# Substitutions in a nanobody against a Spo0A C-terminal domain-containing protein

Target sequence: MNIEREIFEELNRLGVPANLRGRDYIETAIELLMNVPGMGQQITRKLYPSVAKQYDTTPNRAERAIRHAVEVSWERGDPDTLRAYFGHTVRPTIKPTNSEYLCMVARRLAMRIDEGEG

Starting nanobody: QVQLQESGGGLVQPGGSLRLSCAASGRISSVALMGWFRQAPGKGREFVASIISLIGLTDYTDSVKGRFTISRDNAKNTMYLQMNNLKPEDTATYYCARGVGGYLGLRGGVPSHWGQGTQVTVSS

Backbone model:
């Protein structure tokens, strides 16, 4: 199983265009969240700085690029996929925060990989 | 996909040292969770050490802390395990692995890629 491919495919289903700068940032963020215990409690202090280090940018720019990609995903993503990740209580006009989006996707991918499904 | 190949195993006396290498056939992200597992005959594979090089995060199973050091050279696309003060109970086949962690990291996850393994034997 290739974790980068799994993240890539799932972000396609969620409607994050492959050519956004935030796309690369989200891929890295999700992989870090899947691999680092407690990172979900340290988004601003550790996650954004780590993404920024990887891409030679700033934490604020990383946050803004991710926020834009999340907005695009929320507006354009497959409704069934969005529902599977964010549940029936998520209204179409209430976009998840970066933290909510990233952590839920990371958690669901980690669970799917644990189950041995490709 | 990326293939992993271990080297550096061998026969060594107790108290000796070995350095294992894990070469990857393609580029592996600096945020990838990489690690070493080992398997003694008749036992399951057990976690030894892990690293995420971008943030310098390492983890070790208790029995090897202070004796083993994991590192990664991203330019050479190679991961290392320096094993010092080796003991007979370290005898095993050692595998490098690319982790697919659960939300709790490599200890809670299942590696997605394995090397072929390299034998380490510690005996008089």
């Amino acid at each position: 199983m290739n974790i980068e491919r799994e993240i890539f495919e799932e972000l396609n289903r969620l409607g994050v265009p492959a050519n956004l700068r935030g796309r690369d940032y989200i891929e890295t963020a999700i992989e870090l969240l899947m691999n680092v215990p407690g990172m979900g409690q340290q988004i601003t202090r550790k996650l954004y700085p780590s993404v920024a280090k990887q891409y030679d940018t700033t934490p604020n720019r990383a946050e803004r690029a991710i926020r834009h990609a999340v907005e695009v995903s929320w507006e354009r993503g497959d409704p069934d996929t969005l529902r599977a990740y964010f549940g029936h209580t998520v209204r179409p006009t209430i976009k998840p925060t970066n933290s909510e989006y990233l952590c839920m996707v990371a958690r669901r991918l980690a669970m799917r990989i644990d189950e041995g499904e490709g | 996909q990326v293939q992993l190949q271990e080297s550096g195993g061998g026969l060594v006396q107790p108290g000796g040292s070995l350095r294992l290498s894990c070469a990857a056939s393609g580029r592996i992200s600096s945020v990838a969770l990489m690690g070493w597992f080992r398997q003694a005959p008749g036992k399951g594979r057990e976690f030894v050490a892990s690293i995420i090089s971008l943030i310098g995060l390492t983890d070790y199973t208790d029995s090897v802390k202070g004796r083993f050091t994991i590192s990664r050279d991203n330019a050479k696309n190679t991961m290392y395990l320096q094993m010092n003060n080796l003991k007979p109970e370290d005898t095993a086949t050692y595998y490098c692995a690319r982790g697919v962690g659960g939300y709790l990291g490599l200890r809670g996850g299942v590696p997605s890629h394995w090397g072929q393994g390299t034998q380490v034997t510690v005996s008089s």

The target was a sporulation initiation factor Spo0A C-terminal domain-containing protein from Fournierella sp., possibly just one domain of it. The site was largely helical and mixed charged, polar and hydrophobic side chains. Of the nanobody's three binding loops, CDR1 lay against target Glu31, Leu32 and Asn35, CDR2 reached target Val36, Lys53 and Gln54, and CDR3 met target Glu4 and Ile113.

All structures and outcomes here were computed, and none was measured. Numbering runs sequentially along each chain, without an antibody scheme, and residues belong to the nanobody unless marked as the target's.

## Round 1: Ile55 to Ser

Ile55, in CDR2, grazed target Leu32, Val36 and Ser50. With serine there, predicted binding was greatly reduced, and the starting design was kept. The variant could not be reliably placed on the target. Light as its contacts were, isoleucine may have covered a hydrophobic patch that suited a small polar side chain poorly.

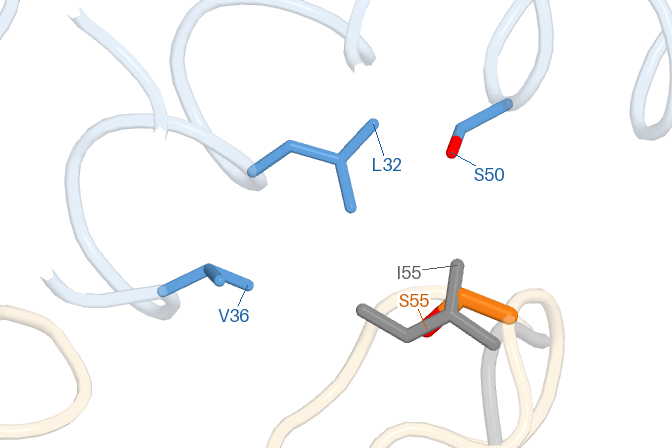
Ile55 (gray) to Ser (orange), with target Leu32, Val36 and Ser50 (blue). The close-ups each come from a single predicted structure, whose polar contacts are dashed; only those that persist from model to model count as bonds in the text.

## Round 2: Arg98 to Lys, Val110 to Arg

In CDR3, Arg98 formed salt bridges with target Glu4 and Glu31, while Val110 had no consistent partner. The pair greatly improved predicted binding and was carried forward. Lys98 kept the bridge to target Glu4, Ser29 gained a hydrogen bond to target Glu31, and Arg110 brushed target Glu117. Extra positive charge plausibly suited this acidic surface, though neither substitution was tested alone.

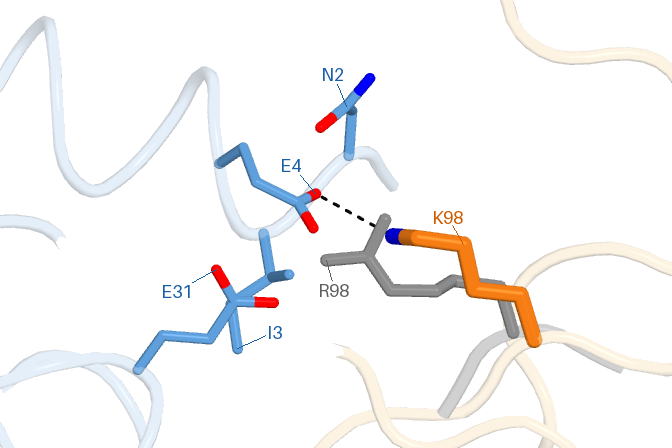
Arg98 to Lys, with target Glu4 and Glu31.

## Round 3: Leu33 to Tyr, Leu54 to Tyr

Leu33 in CDR1 rested against target Asn35. Leu54 in CDR2 lay against target Lys53 and Gln54, its backbone hydrogen-bonded to that lysine. The two tyrosines were predicted to be very harmful and were dropped. No dependable complex emerged, perhaps because one or both rings were too bulky.

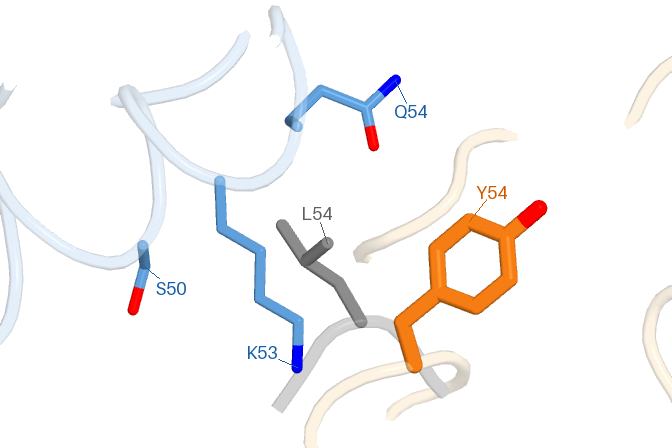
Leu54 to Tyr, with target Ser50, Lys53 and Gln54.

## Round 4: Leu54 to Ile, Leu57 to Phe

Leu54 contacted target Lys53 and Gln54, and its CDR2 neighbour Leu57 touched target Val36. Predicted binding was sharply reduced, so both leucines stayed. Ile54 preserved the old contacts, Phe57 met target Pro37 instead, and Ser112 lost target Met1. These modest shifts did not explain so large a loss.

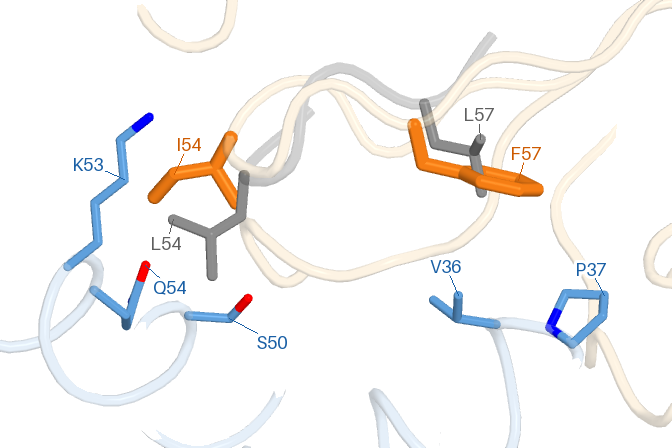
Leu54 to Ile and Leu57 to Phe, with target Val36, Pro37, Lys53 and Gln54.

## Round 5: Val100 to Gly

Val100, in CDR3, sat against target Ile113. Glycine was predicted to be helpful and joined the best design so far. Gly100 only skimmed target Ile3 and Ile113, and Ser112 lost target Met1, but Tyr103 gained contact with target Met111 and Asp114, including a backbone hydrogen bond to the aspartate. Removing a branched side chain may have let the loop settle against this helix.

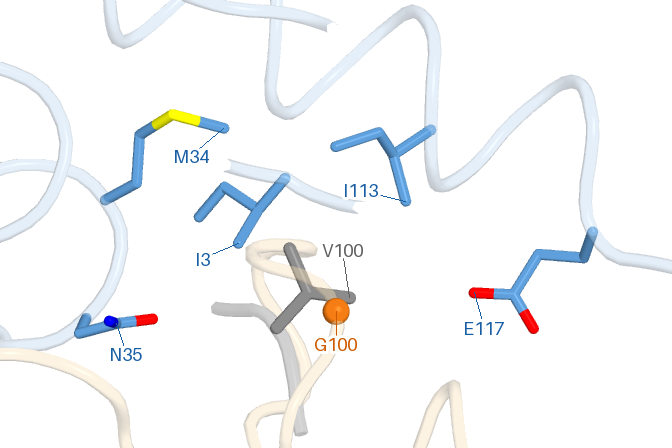
Val100 to Gly, with target Ile3 and Ile113.

## Round 6: Ile55 to Val, Leu104 to Glu, Ser112 to Gly

Ile55 now leaned on target Leu32. In CDR3, Leu104 grazed target Asp114 and Ser112 had no stable contact. Predicted binding was essentially unchanged, and the set was not adopted. Val55 touched target Leu32 more lightly, Glu104 found no partner, and Gly112 brushed target Met1. Ile52 gained target Val36 while Ser29 lost its bond to target Glu31, so gains and losses may have cancelled.

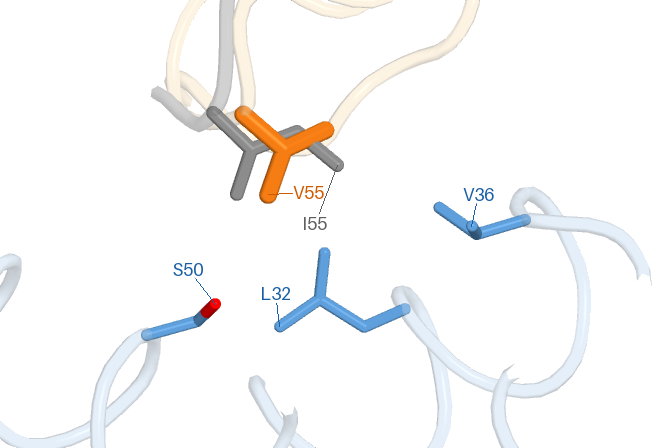
Ile55 to Val, with target Leu32, Val36 and Ser50.

## Round 7: Ser29 to Gly, Tyr103 to Trp, Leu104 to Tyr

Ser29 in CDR1 hydrogen-bonded to target Glu31. Tyr103 bonded to the backbone of target Arg107 and lay across target Ala110, Met111 and Asp114, the last also grazed by Leu104. The combination reduced predicted binding and was discarded. Trp103 stayed against the helix but lacked the bond to target Arg107, and neither Gly29 nor Tyr104 held a contact. The two lost hydrogen bonds may account for this.

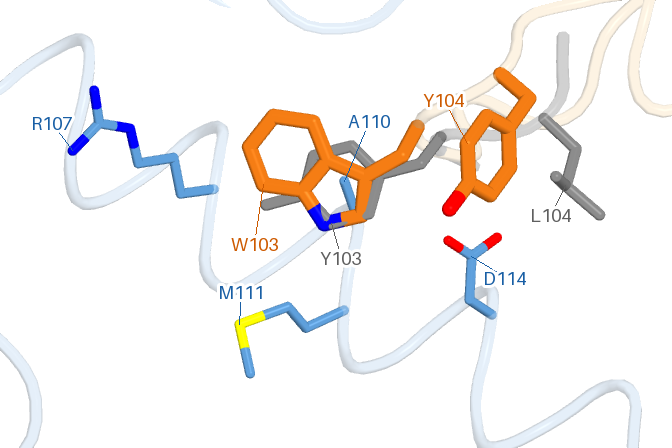
Tyr103 to Trp and Leu104 to Tyr, with target Arg107, Ala110, Met111 and Asp114.

## Round 8: Lys98 to Arg, Gly100 to Ile, Arg110 to Val

Lys98 paired with target Glu4, Gly100 skimmed target Ile3 and Ile113, and Arg110 brushed target Glu117. These substitutions were predicted to be very harmful, and none was kept. Arg98 retained the salt bridge and Ile100 pressed against target Ile113, but Val110 had no partner. The hydrogen bonds from Ser29 to target Glu31 and from the Tyr103 backbone to target Asp114 disappeared, suggesting that the gains of rounds 2 and 5 had been undone.

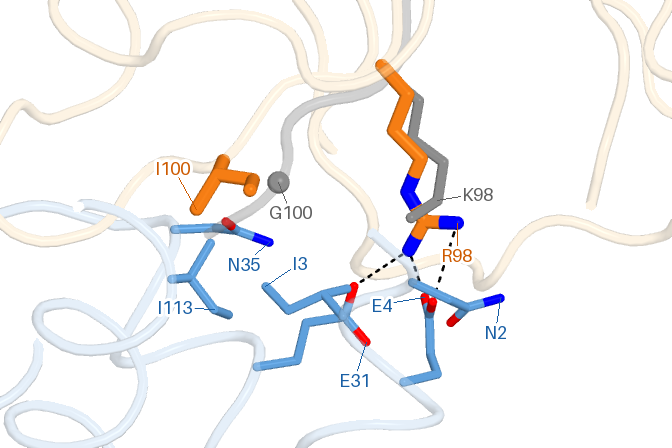
Lys98 to Arg and Gly100 to Ile, with target Glu4, Glu31 and Ile113.

## Round 9: Ile55 to Val, Tyr103 to Ser, Ser112 to Gly

Ile55 contacted target Leu32, Tyr103 spanned target Arg107 to Asp114, and Ser112 lacked a regular partner. Predicted binding was improved, making this the best design so far. Ser103 hydrogen-bonded to target Asp114 through both side chain and backbone, and Gly112 made a backbone-to-backbone bond with target Met1. Val55 made only light contacts and Ile52 gained target Val36, while Leu57 lost that valine and Ser29 its bond to target Glu31.

Round 6 shared two of these substitutions, which hints that the hydroxyl of Ser103 suited the target's carboxylate. That round also carried Glu104, however, so the credit remained uncertain.

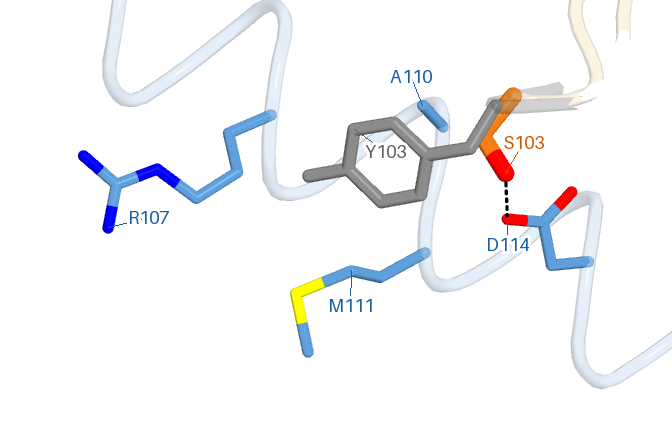
Tyr103 to Ser, with target Arg107, Ala110, Met111 and Asp114.

## Round 10: Ser30 to Asp, Gly112 to Ala

Ser30 in CDR1 hydrogen-bonded to target Gln54, and Gly112 to the backbone of target Met1. The pair was predicted to be harmful and was set aside. Both bonds faded to glancing contacts, and His113 lost target Asn2, although Leu57 regained target Val36. Aspartate lacks serine's donor hydroxyl and alanine restricts the backbone, so either could have been responsible.

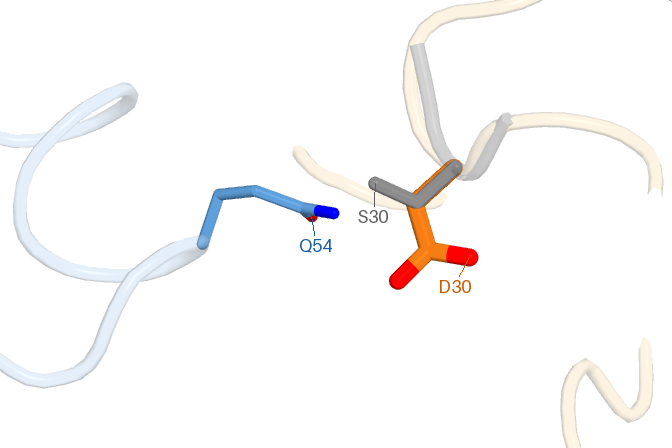
Ser30 to Asp, with target Gln54.

## Round 11: Ser29 to Thr, Ala32 to Tyr, Gly101 to His

In CDR1, Ser29 and Ala32 lightly touched target Glu4 and Glu31. Gly101 in CDR3 skimmed target Ile3, Met34, Ala110 and Ile113. Predicted binding was greatly reduced, and the best design so far stood. No reliable bound arrangement was found. All three residues grew, so crowding was a plausible cause.

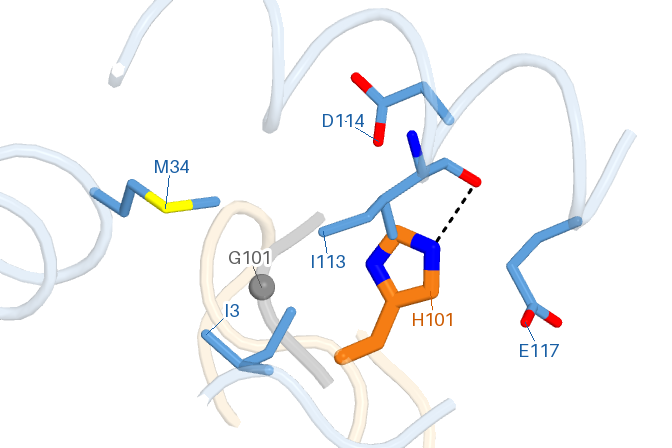
Gly101 to His, with target Ile3, Met34 and Ile113.

## Round 12: Leu33 to Asn

Leu33 rested against target Asn35. Asparagine reduced predicted binding and was not retained. It made only faint contact there, although Ser29 recovered its bond to target Glu31. Leucine's larger nonpolar surface probably fitted better, even against a polar partner.

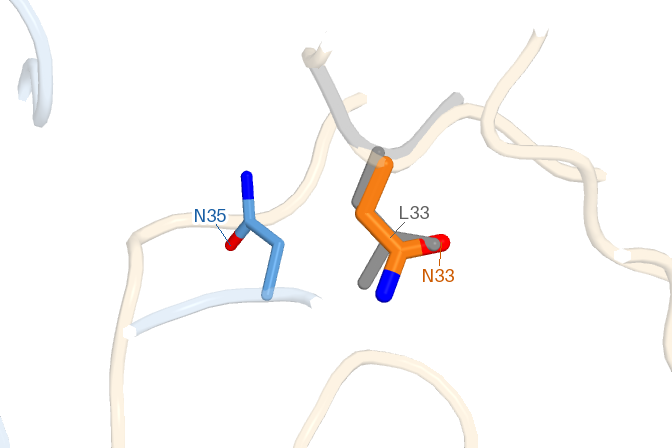
Leu33 to Asn, with target Asn35.

## Round 13: Ser29 to Gly, Arg110 to Lys, His113 to Trp

Ser29 grazed target Glu4 and Glu31, and His113 in CDR3 lay against target Asn2. Arg110 by now held target Glu117 through a salt bridge and a hydrogen bond to its backbone. The trio was rejected, with predicted binding greatly reduced. Lys110 scarcely reached target Glu117, Gly29 had no partner, and Val31 lost target Thr28, though Trp113 covered target Met1 and Asn2. Lysine's shorter reach and fewer donors may have contributed.

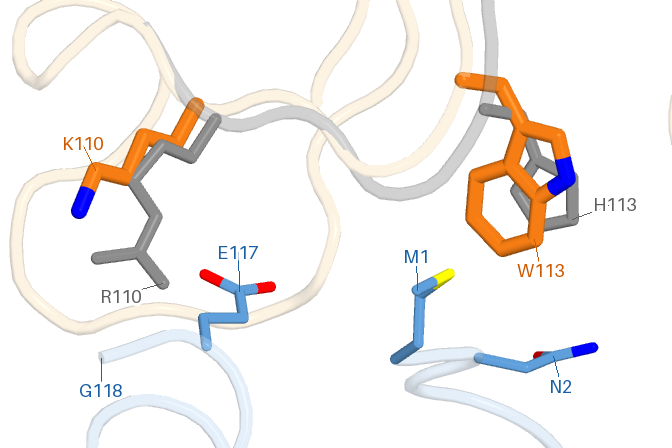
His113 to Trp and Arg110 to Lys, with target Met1, Asn2 and Glu117.

## Round 14: Leu54 to Tyr, Val55 to His

Leu54 nestled against target Ser50, Lys53 and Gln54, while Val55 brushed target Leu32, Val36 and Ser50. The substitutions were predicted to be very harmful and went no further. As in round 3, which also included Tyr54, the complex could not be modelled with confidence. This part of CDR2 may have had little room for these rings.

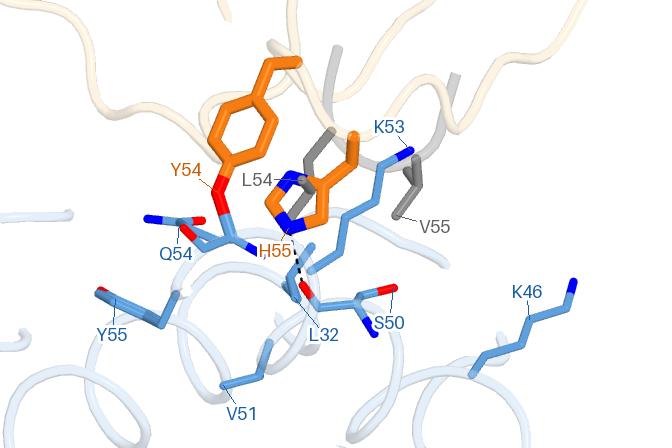
Leu54 to Tyr and Val55 to His, with target Leu32, Ser50, Lys53 and Gln54.

## Round 15: Gly101 to Glu

Gly101 lay close to target Ile3, Met34, Ala110 and Ile113. Glutamate alone greatly reduced predicted binding, so glycine stayed. Glu101 hydrogen-bonded to target Asn2, and Gly100 to the backbone of target Ile3. Meanwhile Leu33 lost target Asn35, Ile52 lost target Val36, and Ser103 lost its backbone bond to target Asp114. The hydrophobic patch probably could not accommodate a larger, charged residue, forcing the nanobody to shift.

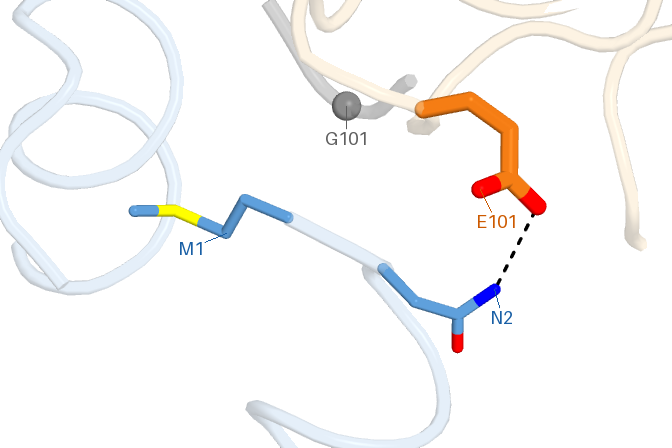
Gly101 to Glu, with the old binder overlaid on the new pose beside target Met1 and Asn2.

## Round 16: Leu54 to Phe, Ser103 to Thr

Leu54 contacted target Ser50, Lys53 and Gln54, and Ser103 bonded to target Asp114. Predicted binding was reduced, and neither substitution was adopted. Thr103 kept its bonds and added contact with target Ala110, and Ser29 engaged target Glu4 and Glu31. Phe54 kept its neighbours but lost the backbone bond to target Lys53, a possible cause that was not isolated.

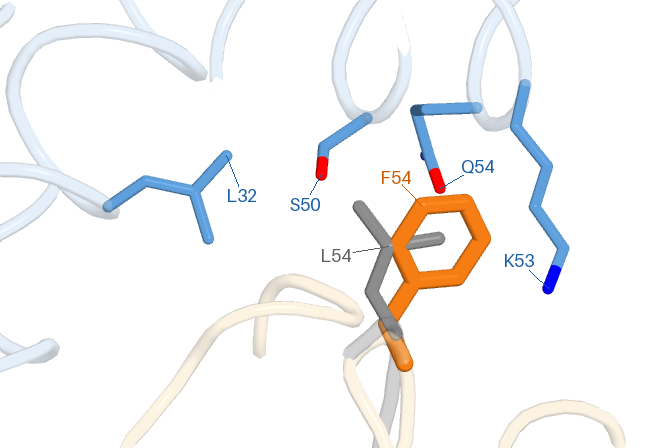
Leu54 to Phe, with target Leu32, Ser50, Lys53 and Gln54.

## The final design

The best design overall came from round 9: QVQLQESGGGLVQPGGSLRLSCAASGRISSVALMGWFRQAPGKGREFVASIISLVGLTDYTDSVKGRFTISRDNAKNTMYLQMNNLKPEDTATYYCAKGGGGSLGLRGGRPGHWGQGTQVTVSS

It carried Ile55 to Val, Arg98 to Lys, Val100 to Gly, Tyr103 to Ser, Val110 to Arg and Ser112 to Gly. Its interface was modelled with confidence, and predicted binding was greatly improved over the start.

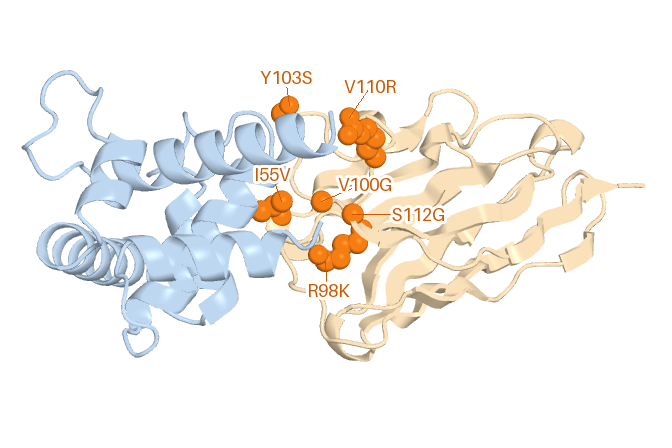
The final complex, with the target pale blue, the nanobody pale orange and the changed side chains as orange spheres.

## What this target wants from a binder

The predictions favored complementary partners for the target's acidic residues: Lys98 for target Glu4, Arg110 for target Glu117, and the small hydroxyl side chain of Ser103 for target Asp114. They also favored glycine at 100 and 101 and, less certainly, at 112, which joined His113 against the target's N-terminus.

In CDR1 and CDR2, the aliphatic Val31, Leu33, Ile52 and Leu54 carried the modelled packing, supported by valine or isoleucine at 55 and a hydrogen bond from Ser30 to target Gln54.

Single substitutions argued against small polar residues at 33 and 55 and against glutamate at 101. Aromatic residues at 54 were also disfavored, though always tested alongside other changes.